Biochemist: Which surface of the target does this nanobody cover? The target is a TRM11 family SAM-dependent methyltransferase from Vulcanisaeta, possibly just one domain of it.

Target: MDSIATDPPYNRLSISDIDLDTFYRKLAEEAYRVLRSRGYIAFSHPTYVDSLDWFLNVGFELVANGLQYVHGSLTRIIYVFRKP

Starting nanobody: QVQLVESGGGSVQAGGSLRLSCAASGTISSLIIAGWFRQAPGKEREGVAALIISLGKTYYADSVKGRFTVSLDNAKNTVYLQMNSLKPEDTALYYCAAGERVRGGLLEPERYDYWGQGTQVTVSA

Backbone model:
């Protein structure tokens, strides 16, 4: 698989029913398994979610990132990771 | 095409404070991570602190946690290292480094693409 672009569930599934830490850990593991070398995954989540170390730990490289101010107090982190 | 220039080094007595600066210039829009490293005579270069530029997330070596703080002034393209409660063991040549990607091993020198020339910090007993 050459690339993954995703908007993972955190607003649409009633966040109280989802362990976001476990979700992003599994996303990192599965994305690394299915992406070919030099493949990319891009996604965003609110700043109160911490996914960076999970992706680095499985072997991804962070090649771009940013902050997106939505409205109210909501800010999203945008990540682009590359499988080496 | 990235230039890093450290400043703020000097001599202090144990317990004192210093603030190092690292000014970046050139094609800096591609930089994602900044780091501080140090090398004492006869020792290998070691990671001190790192900062993910857009996110402000920081990482520290255990030996400096609670005493050193890395920060960024985006308007000046400058990364700082505030060093408090300095010890003689902190004596070293301090280097600023930057990278265009973030990988595991954020405090390993081989992860960084650009380097400054260093600024000396000397802490006397």
């Amino acid at each position: 698989m050459d690339s993954i672009a995703t908007d993972p569930p955190y607003n649409r599934l009633s966040i109280s029913d989802i362990d976001l830490d476990t979700f992003y850990r599994k996303l990192a593991e599965e994305a690394y398994r299915v992406l070919r070398s030099r493949g990319y995954i891009a996604f965003s989540h609110p700043t109160y979610v911490d996914s960076l170390d999970w992706f680095l730990n499985v072997g991804f490289e962070l090649v771009a990132n940013g902050l997106q101010y939505v409205h109210g107090s909501l800010t999203r982190i945008i990540y682009v990771f590359r499988k080496p | 095409q990235v230039q890093l220039v450290e400043s703020g080094g000097g001599s202090v007595q144990a317990g004192g404070s210093l603030r190092l600066s690292c000014a970046a210039s050139g094609t800096i829009s591609s930089l994602i991570i900044a780091g501080w490293f140090r090398q004492a005579p006869g020792k290998e270069r070691e990671g001190v602190a790192a900062l993910i530029i857009s996110l402000g997330k920081t990482y520290y070596a255990d030996s400096v946690k609670g005493r050193f703080t890395v920060s960024l002034d985006n308007a000046k393209n400058t990364v700082y290292l505030q060093m408090n409660s300095l010890k003689p063991e902190d004596t070293a040549l301090y280097y600023c480094a930057a990278g265009e990607r973030v990988r595991g091993g954020l405090l390993e020198p081989e992860r960084y693409d650009y380097w400054g020339q260093g600024t000396q910090v000397t802490v006397s007993a």

Structural biologist: It covers a helix carrying the target's Leu52, Asp53 and Leu56, the nearby loop residues Asp50 and Phe60, and strand residues Glu61 through Leu67, Ile77 and Tyr79. The patch mixes hydrophobic side chains with acidic ones. Numbering runs sequentially along each chain, with no antibody scheme. Every structure and outcome here comes from a computed model of the interface rather than a bench measurement.

Biochemist: Each round is compared with the baseline, the best design so far. Is binding impaired by R103I?

Structural biologist: Yes, it's predicted to be badly impaired. The binder's Arg103, in CDR3, lies against the target's Glu61. With isoleucine, the model cannot place the binder reliably. A long, positive side chain probably suits that acidic neighbour better than a short, branched hydrocarbon.

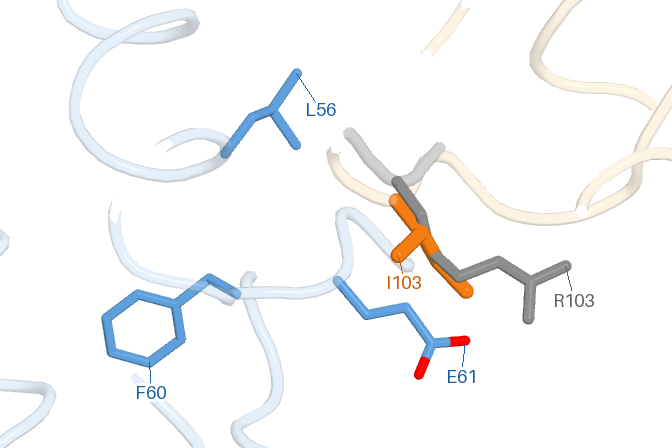
R103I beside the target's Leu56, Phe60 and Glu61, with the old side chain gray, the new one orange and target residues blue. In every panel, a dashed line is a polar contact in that particular model; the discussion ignores those that don't recur across predictions.

Biochemist: Does V102Y tend to improve or spoil binding?

Structural biologist: It tends to spoil it severely in the predictions. Val102 of CDR3 nestles against the target's Leu56 and Leu62, and its backbone hydrogen-bonds to that of Leu62. The tyrosine variant has no dependable pose. I suspect the ring is too large to let the two backbones meet.

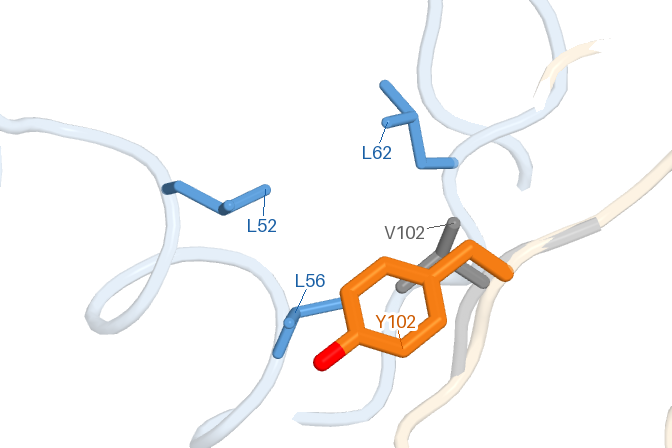
V102Y with the target's Leu52, Leu56 and Leu62.

Biochemist: Your verdict on E100N: a help, a hindrance or neither?

Structural biologist: Neither, as modelled. Glu100 in CDR3 has no consistent contact with the target, and asparagine only grazes the target's Leu62 and Val63. The negative charge seems to matter little here.

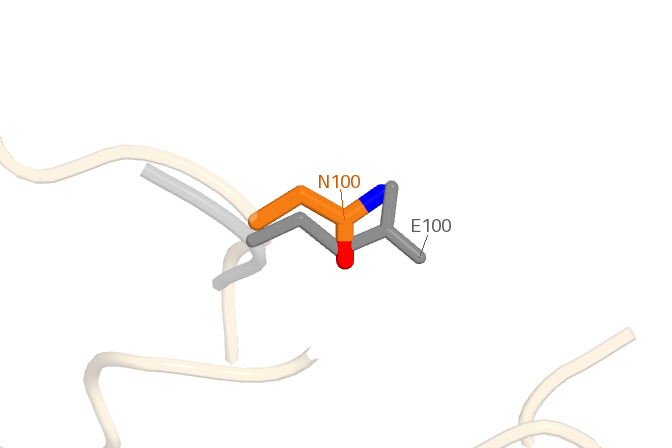
E100N, with no target residue near enough to draw.

Biochemist: Predict which way L55E/Y59I/V102I shifts affinity.

Structural biologist: Downward; predicted affinity drops steeply. In CDR2, Leu55 rests on the target's Ile77 and Tyr79, while Tyr59 hydrogen-bonds to the target's Asp53. Val102 holds its place against the two target leucines. The triple variant yields no trustworthy complex. It puts a charge on a hydrophobic patch, removes a hydrogen bond donor and enlarges the valine, so the blame can't be assigned to one swap.

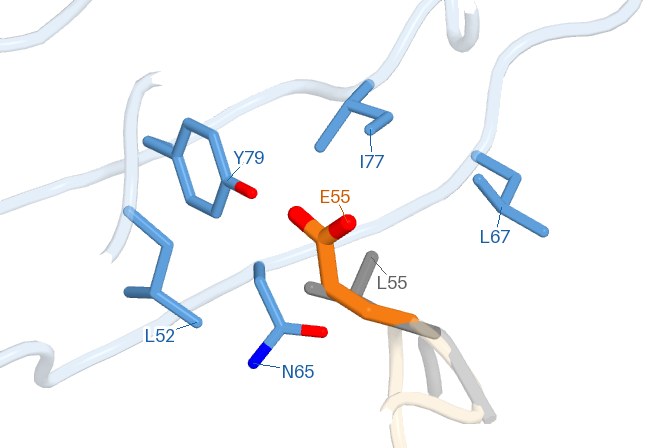
L55E with the target's Leu52, Asn65, Leu67, Ile77 and Tyr79, the variant laid onto the earlier design's pose.

Biochemist: Does the L106F variant hold on more tightly?

Structural biologist: Seemingly not; its modelled grip loosens. Leu106 in CDR3 touches Leu56 on the target helix, and with phenylalanine the placement becomes uncertain. Both are hydrophobic, so the ring's size or shape may be the trouble.

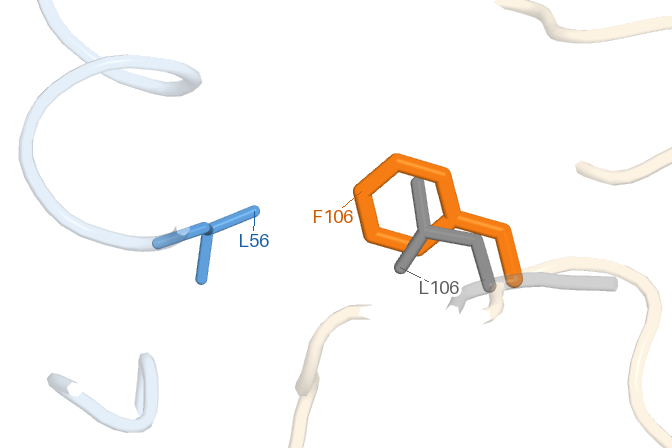
L106F next to the target's Leu56.

Biochemist: Is binding impaired by R101D?

Structural biologist: Yes, heavily, according to the prediction. Arg101 in CDR3 forms a salt bridge with the target's Glu61 and leans on its Val63, though it also sits near the target's positive Arg82. Aspartate leaves no convincing pose. Any gain from facing Arg82 is probably outweighed by turning attraction to Glu61 into repulsion.

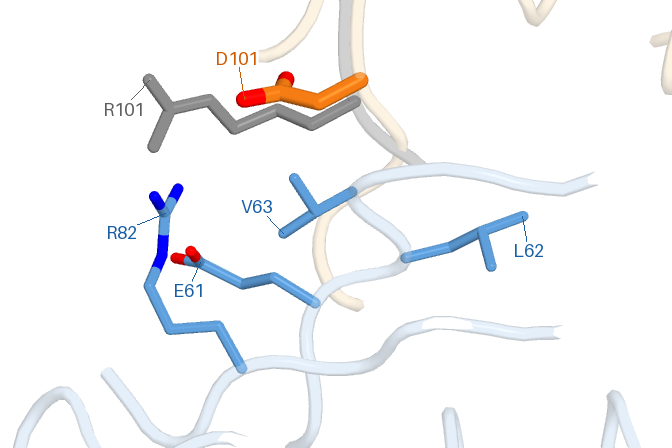
R101D with the target's Glu61, Leu62, Val63 and Arg82.

Biochemist: Would E100M improve binding or spoil it?

Structural biologist: It's predicted to do neither. Like the glutamate, methionine finds no lasting partner on the target. A greasier side chain apparently gains nothing without a surface to cover.

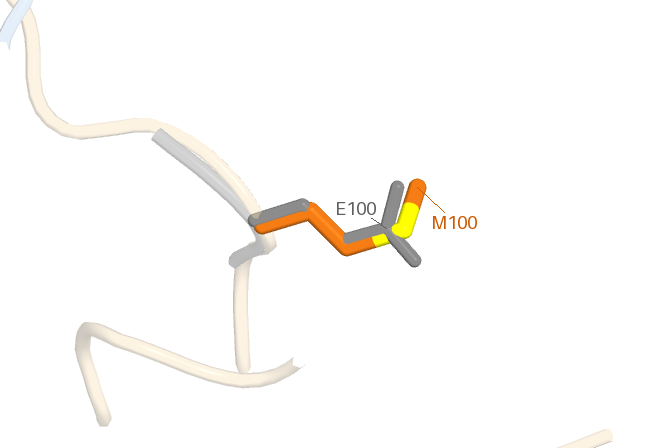
E100M, with no target residue within drawing range.

Biochemist: What's your verdict on R101K?

Structural biologist: Neither help nor hindrance in the model. Lysine keeps the salt bridge to the target's Glu61, while the Val63 contact and the closeness to Arg82 both go. Taken with the aspartate result, this suggests that positive charge is what counts. The baseline keeps arginine.

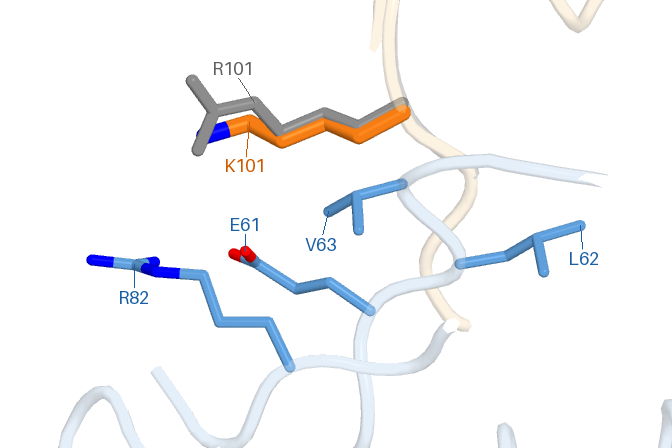
R101K with the target's Glu61, Leu62, Val63 and Arg82.

Biochemist: In which direction does I32L move affinity?

Structural biologist: Upward; affinity is predicted to rise. Ile32 in CDR1 sits against the target's Leu62 and Val63, and leucine touches the same pair. Over in CDR2, the binder's Ile52 gains a contact with the target's Leu52. Moving the side chain's branch point may let the binder settle better, though the local contacts don't show how. I32L joins the baseline.

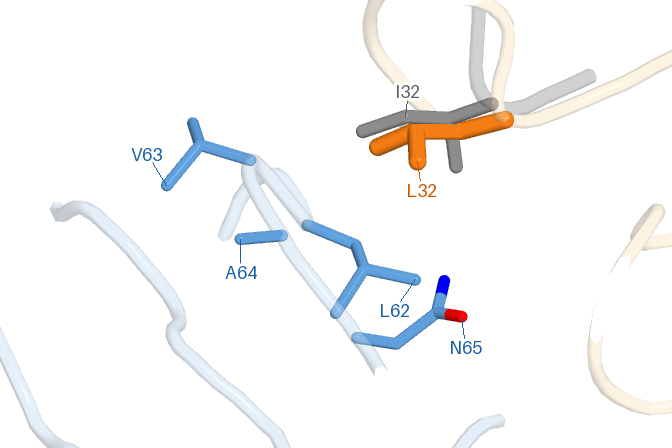
I32L with the target's Leu62, Val63, Ala64 and Asn65.

Biochemist: On that baseline, does E100L give a tighter hold?

Structural biologist: Seemingly not; the computed grip stays similar. Neither glutamate nor leucine engages the target steadily. The binder's Leu106 also slips off the target's Leu56 at no evident cost. The baseline retains Glu100.

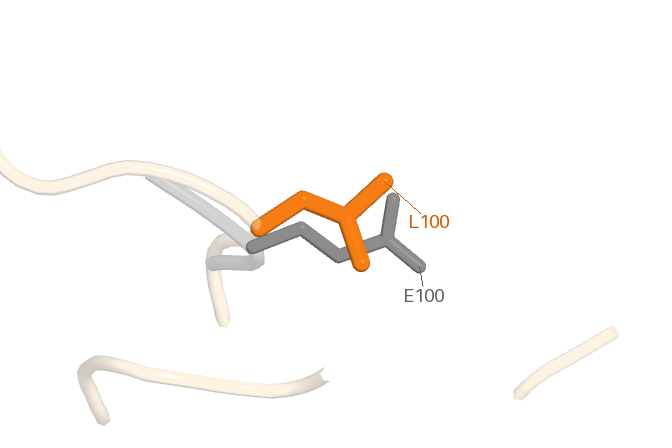
E100L, with no target residue close enough to show.

Biochemist: Does K57D impair binding?

Structural biologist: Yes, the predicted damage is large. Lys57 in CDR2 makes salt bridges to the target's Asp50 and Asp53 and touches its Leu52. With aspartate, the model finds no reliable docking. Bringing a third carboxylate to those two would plausibly replace a double attraction with repulsion.

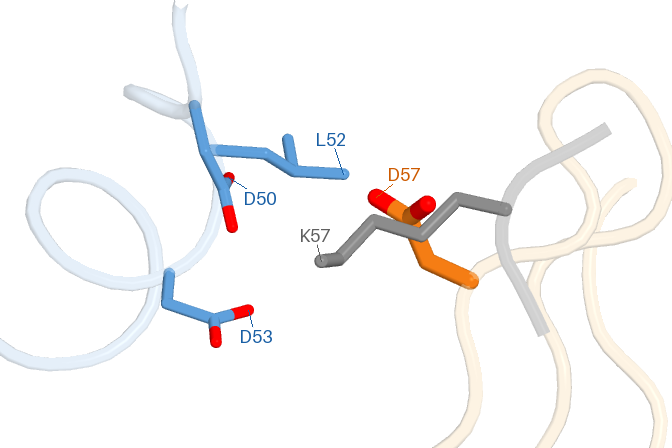
K57D with the target's Asp50, Leu52 and Asp53.

Biochemist: Does Y59L tend to improve things or spoil them?

Structural biologist: It spoils predicted binding badly. In this baseline, Tyr59 both hydrogen-bonds to the target's Asp53 and presses against it. The leucine variant has no settled pose. Leucine lacks the hydroxyl and the ring's reach, and either could matter. Losing this tyrosine may also have contributed to the triple variant's result.

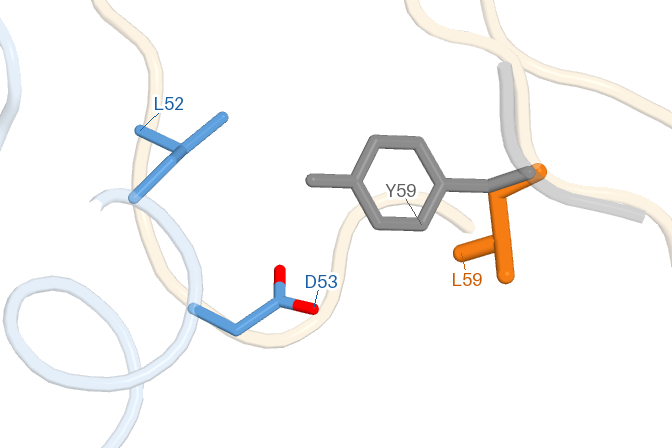
Y59L with the target's Leu52 and Asp53.

Biochemist: Is L106E a help, a hindrance or neither?

Structural biologist: A major hindrance, as computed. Leucine's contact with the target's Leu56 gives way to a glutamate close to the target's Asp53. Since that contact vanished harmlessly with E100L, repulsion between the acids is the likelier cause.

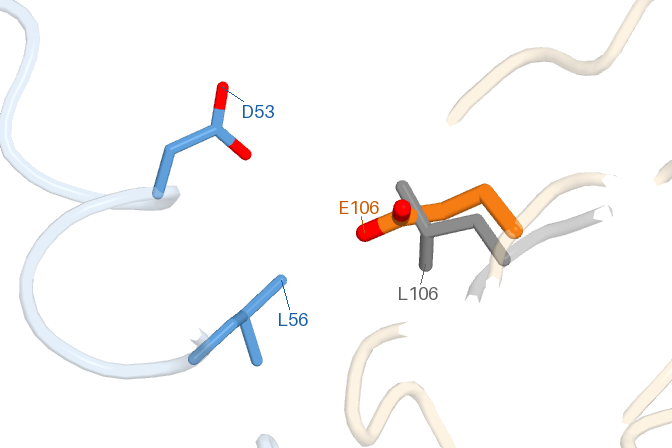
L106E with the target's Asp53 and Leu56.

Biochemist: Predict the shift in affinity for I52G.

Structural biologist: Sharply downward, in the model. The binder's Ile52 meets the target's Leu52, whereas glycine makes no stable contact. The binder's Tyr59 also stops pressing against the target's Asp53. Removing the side chain probably leaves a gap and may make CDR2 floppier.

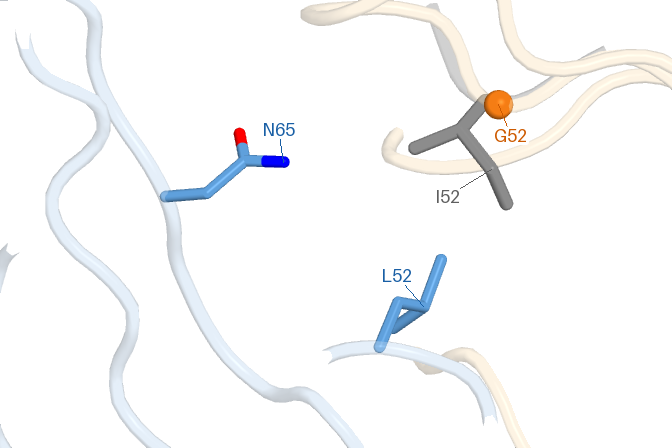
I52G with the target's Leu52 and Asn65.

Biochemist: Does the L32W variant hold on more tightly?

Structural biologist: Seemingly yes, by prediction. Leucine touches the target's Leu62 and Val63, but tryptophan keeps only Val63. The binder's Leu55 trades the target's Ile77 for its Leu52 and Asn65. The binder's Ile52 loses the target's Leu52, and Leu106 loses the target's Leu56. The large ring may reseat the binder, but these contacts don't clearly explain the gain. Trp32 goes into the baseline.

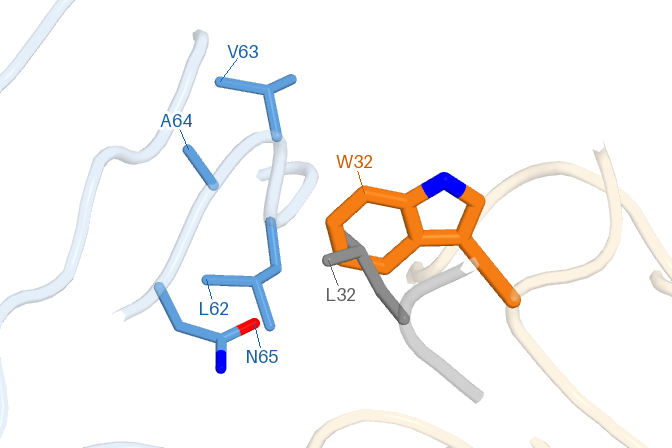
L32W with the target's Leu62, Val63, Ala64 and Asn65.

Biochemist: Is binding impaired by W32L/S54R/E100L?

Structural biologist: Not at all; it's predicted to be enhanced, and this becomes the baseline. Where tryptophan touched only the target's Val63, Leu32 spans Leu62, Val63 and Ala64. Ser54 in CDR2 hydrogen-bonded to the target's Asn65. Arg54 bonds to both the side chain and backbone of Asn65, and lies along Asn65 and Leu67. Leu100 merely brushes the target's Leu62 and Val63, where glutamate had no regular contact.

Nearby, the backbone of the binder's Ile53 gains a hydrogen bond to the target's Asn65, and the binder's Ile52 regains the target's Leu52. The binder's Leu55 returns to the target's Ile77, leaving Leu52, Asn65 and Tyr79.

Biochemist: Can those swaps be told apart?

Structural biologist: Indirectly. The earlier E100L variant already had Leu32 and Leu100, and it only matched a baseline that tryptophan then beat. This design differs from it by S54R alone. That points to arginine, probably because its length and hydrogen bond donors engage more of the target strand than serine can.

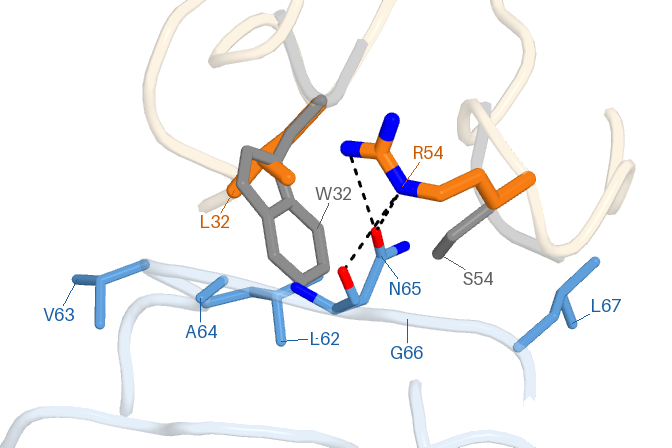
W32L/S54R with the target's Leu62 through Leu67, the old binder laid onto the new pose.

Biochemist: Which design is best overall?

Structural biologist: That one, carrying I32L/S54R/E100L relative to the start. It is predicted to bind far better than the starting nanobody, and its interface is modelled with confidence.

Final nanobody: QVQLVESGGGSVQAGGSLRLSCAASGTISSLLIAGWFRQAPGKEREGVAALIIRLGKTYYADSVKGRFTVSLDNAKNTVYLQMNSLKPEDTALYYCAAGLRVRGGLLEPERYDYWGQGTQVTVSA

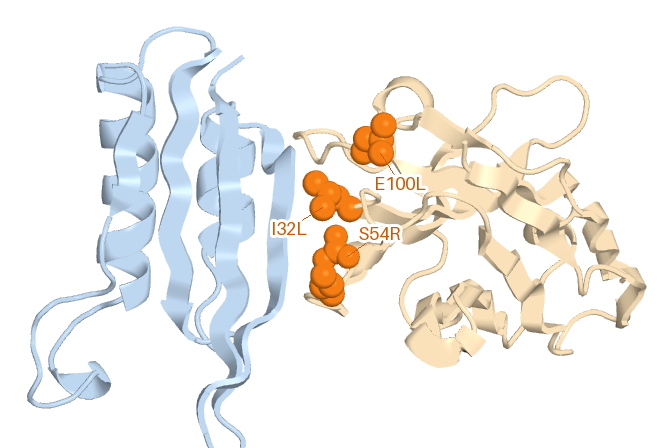
The whole final complex, with the target pale blue, the binder pale orange and side chains that differ from the start as orange spheres.

Biochemist: So what does this target want from a binder?

Structural biologist: The predictions favor positive or hydrogen-bonding partners for its acids. That means the binder's Lys57 facing the target's Asp50 and Asp53, and Tyr59 on Asp53. The target's Glu61 suits arginine or lysine at binder position 101, with Arg103 alongside. Its Asn65 and Leu67 suit the long reach of the binder's Arg54.

They also favor well-fitted hydrophobic side chains. The binder's compact Val102 sits on the target's Leu56 and Leu62 with the backbones paired, its Ile52 on the target's Leu52, and its Leu55 on the target's Ile77, though Leu55 is never changed alone. At binder position 32, leucine and tryptophan both do better than isoleucine, while position 100 tolerates every side chain tried.

They disfavor acids at binder positions 57, 101 and 106, aromatic rings at 102 and 106, glycine at 52, and short hydrocarbons in place of Tyr59 or Arg103.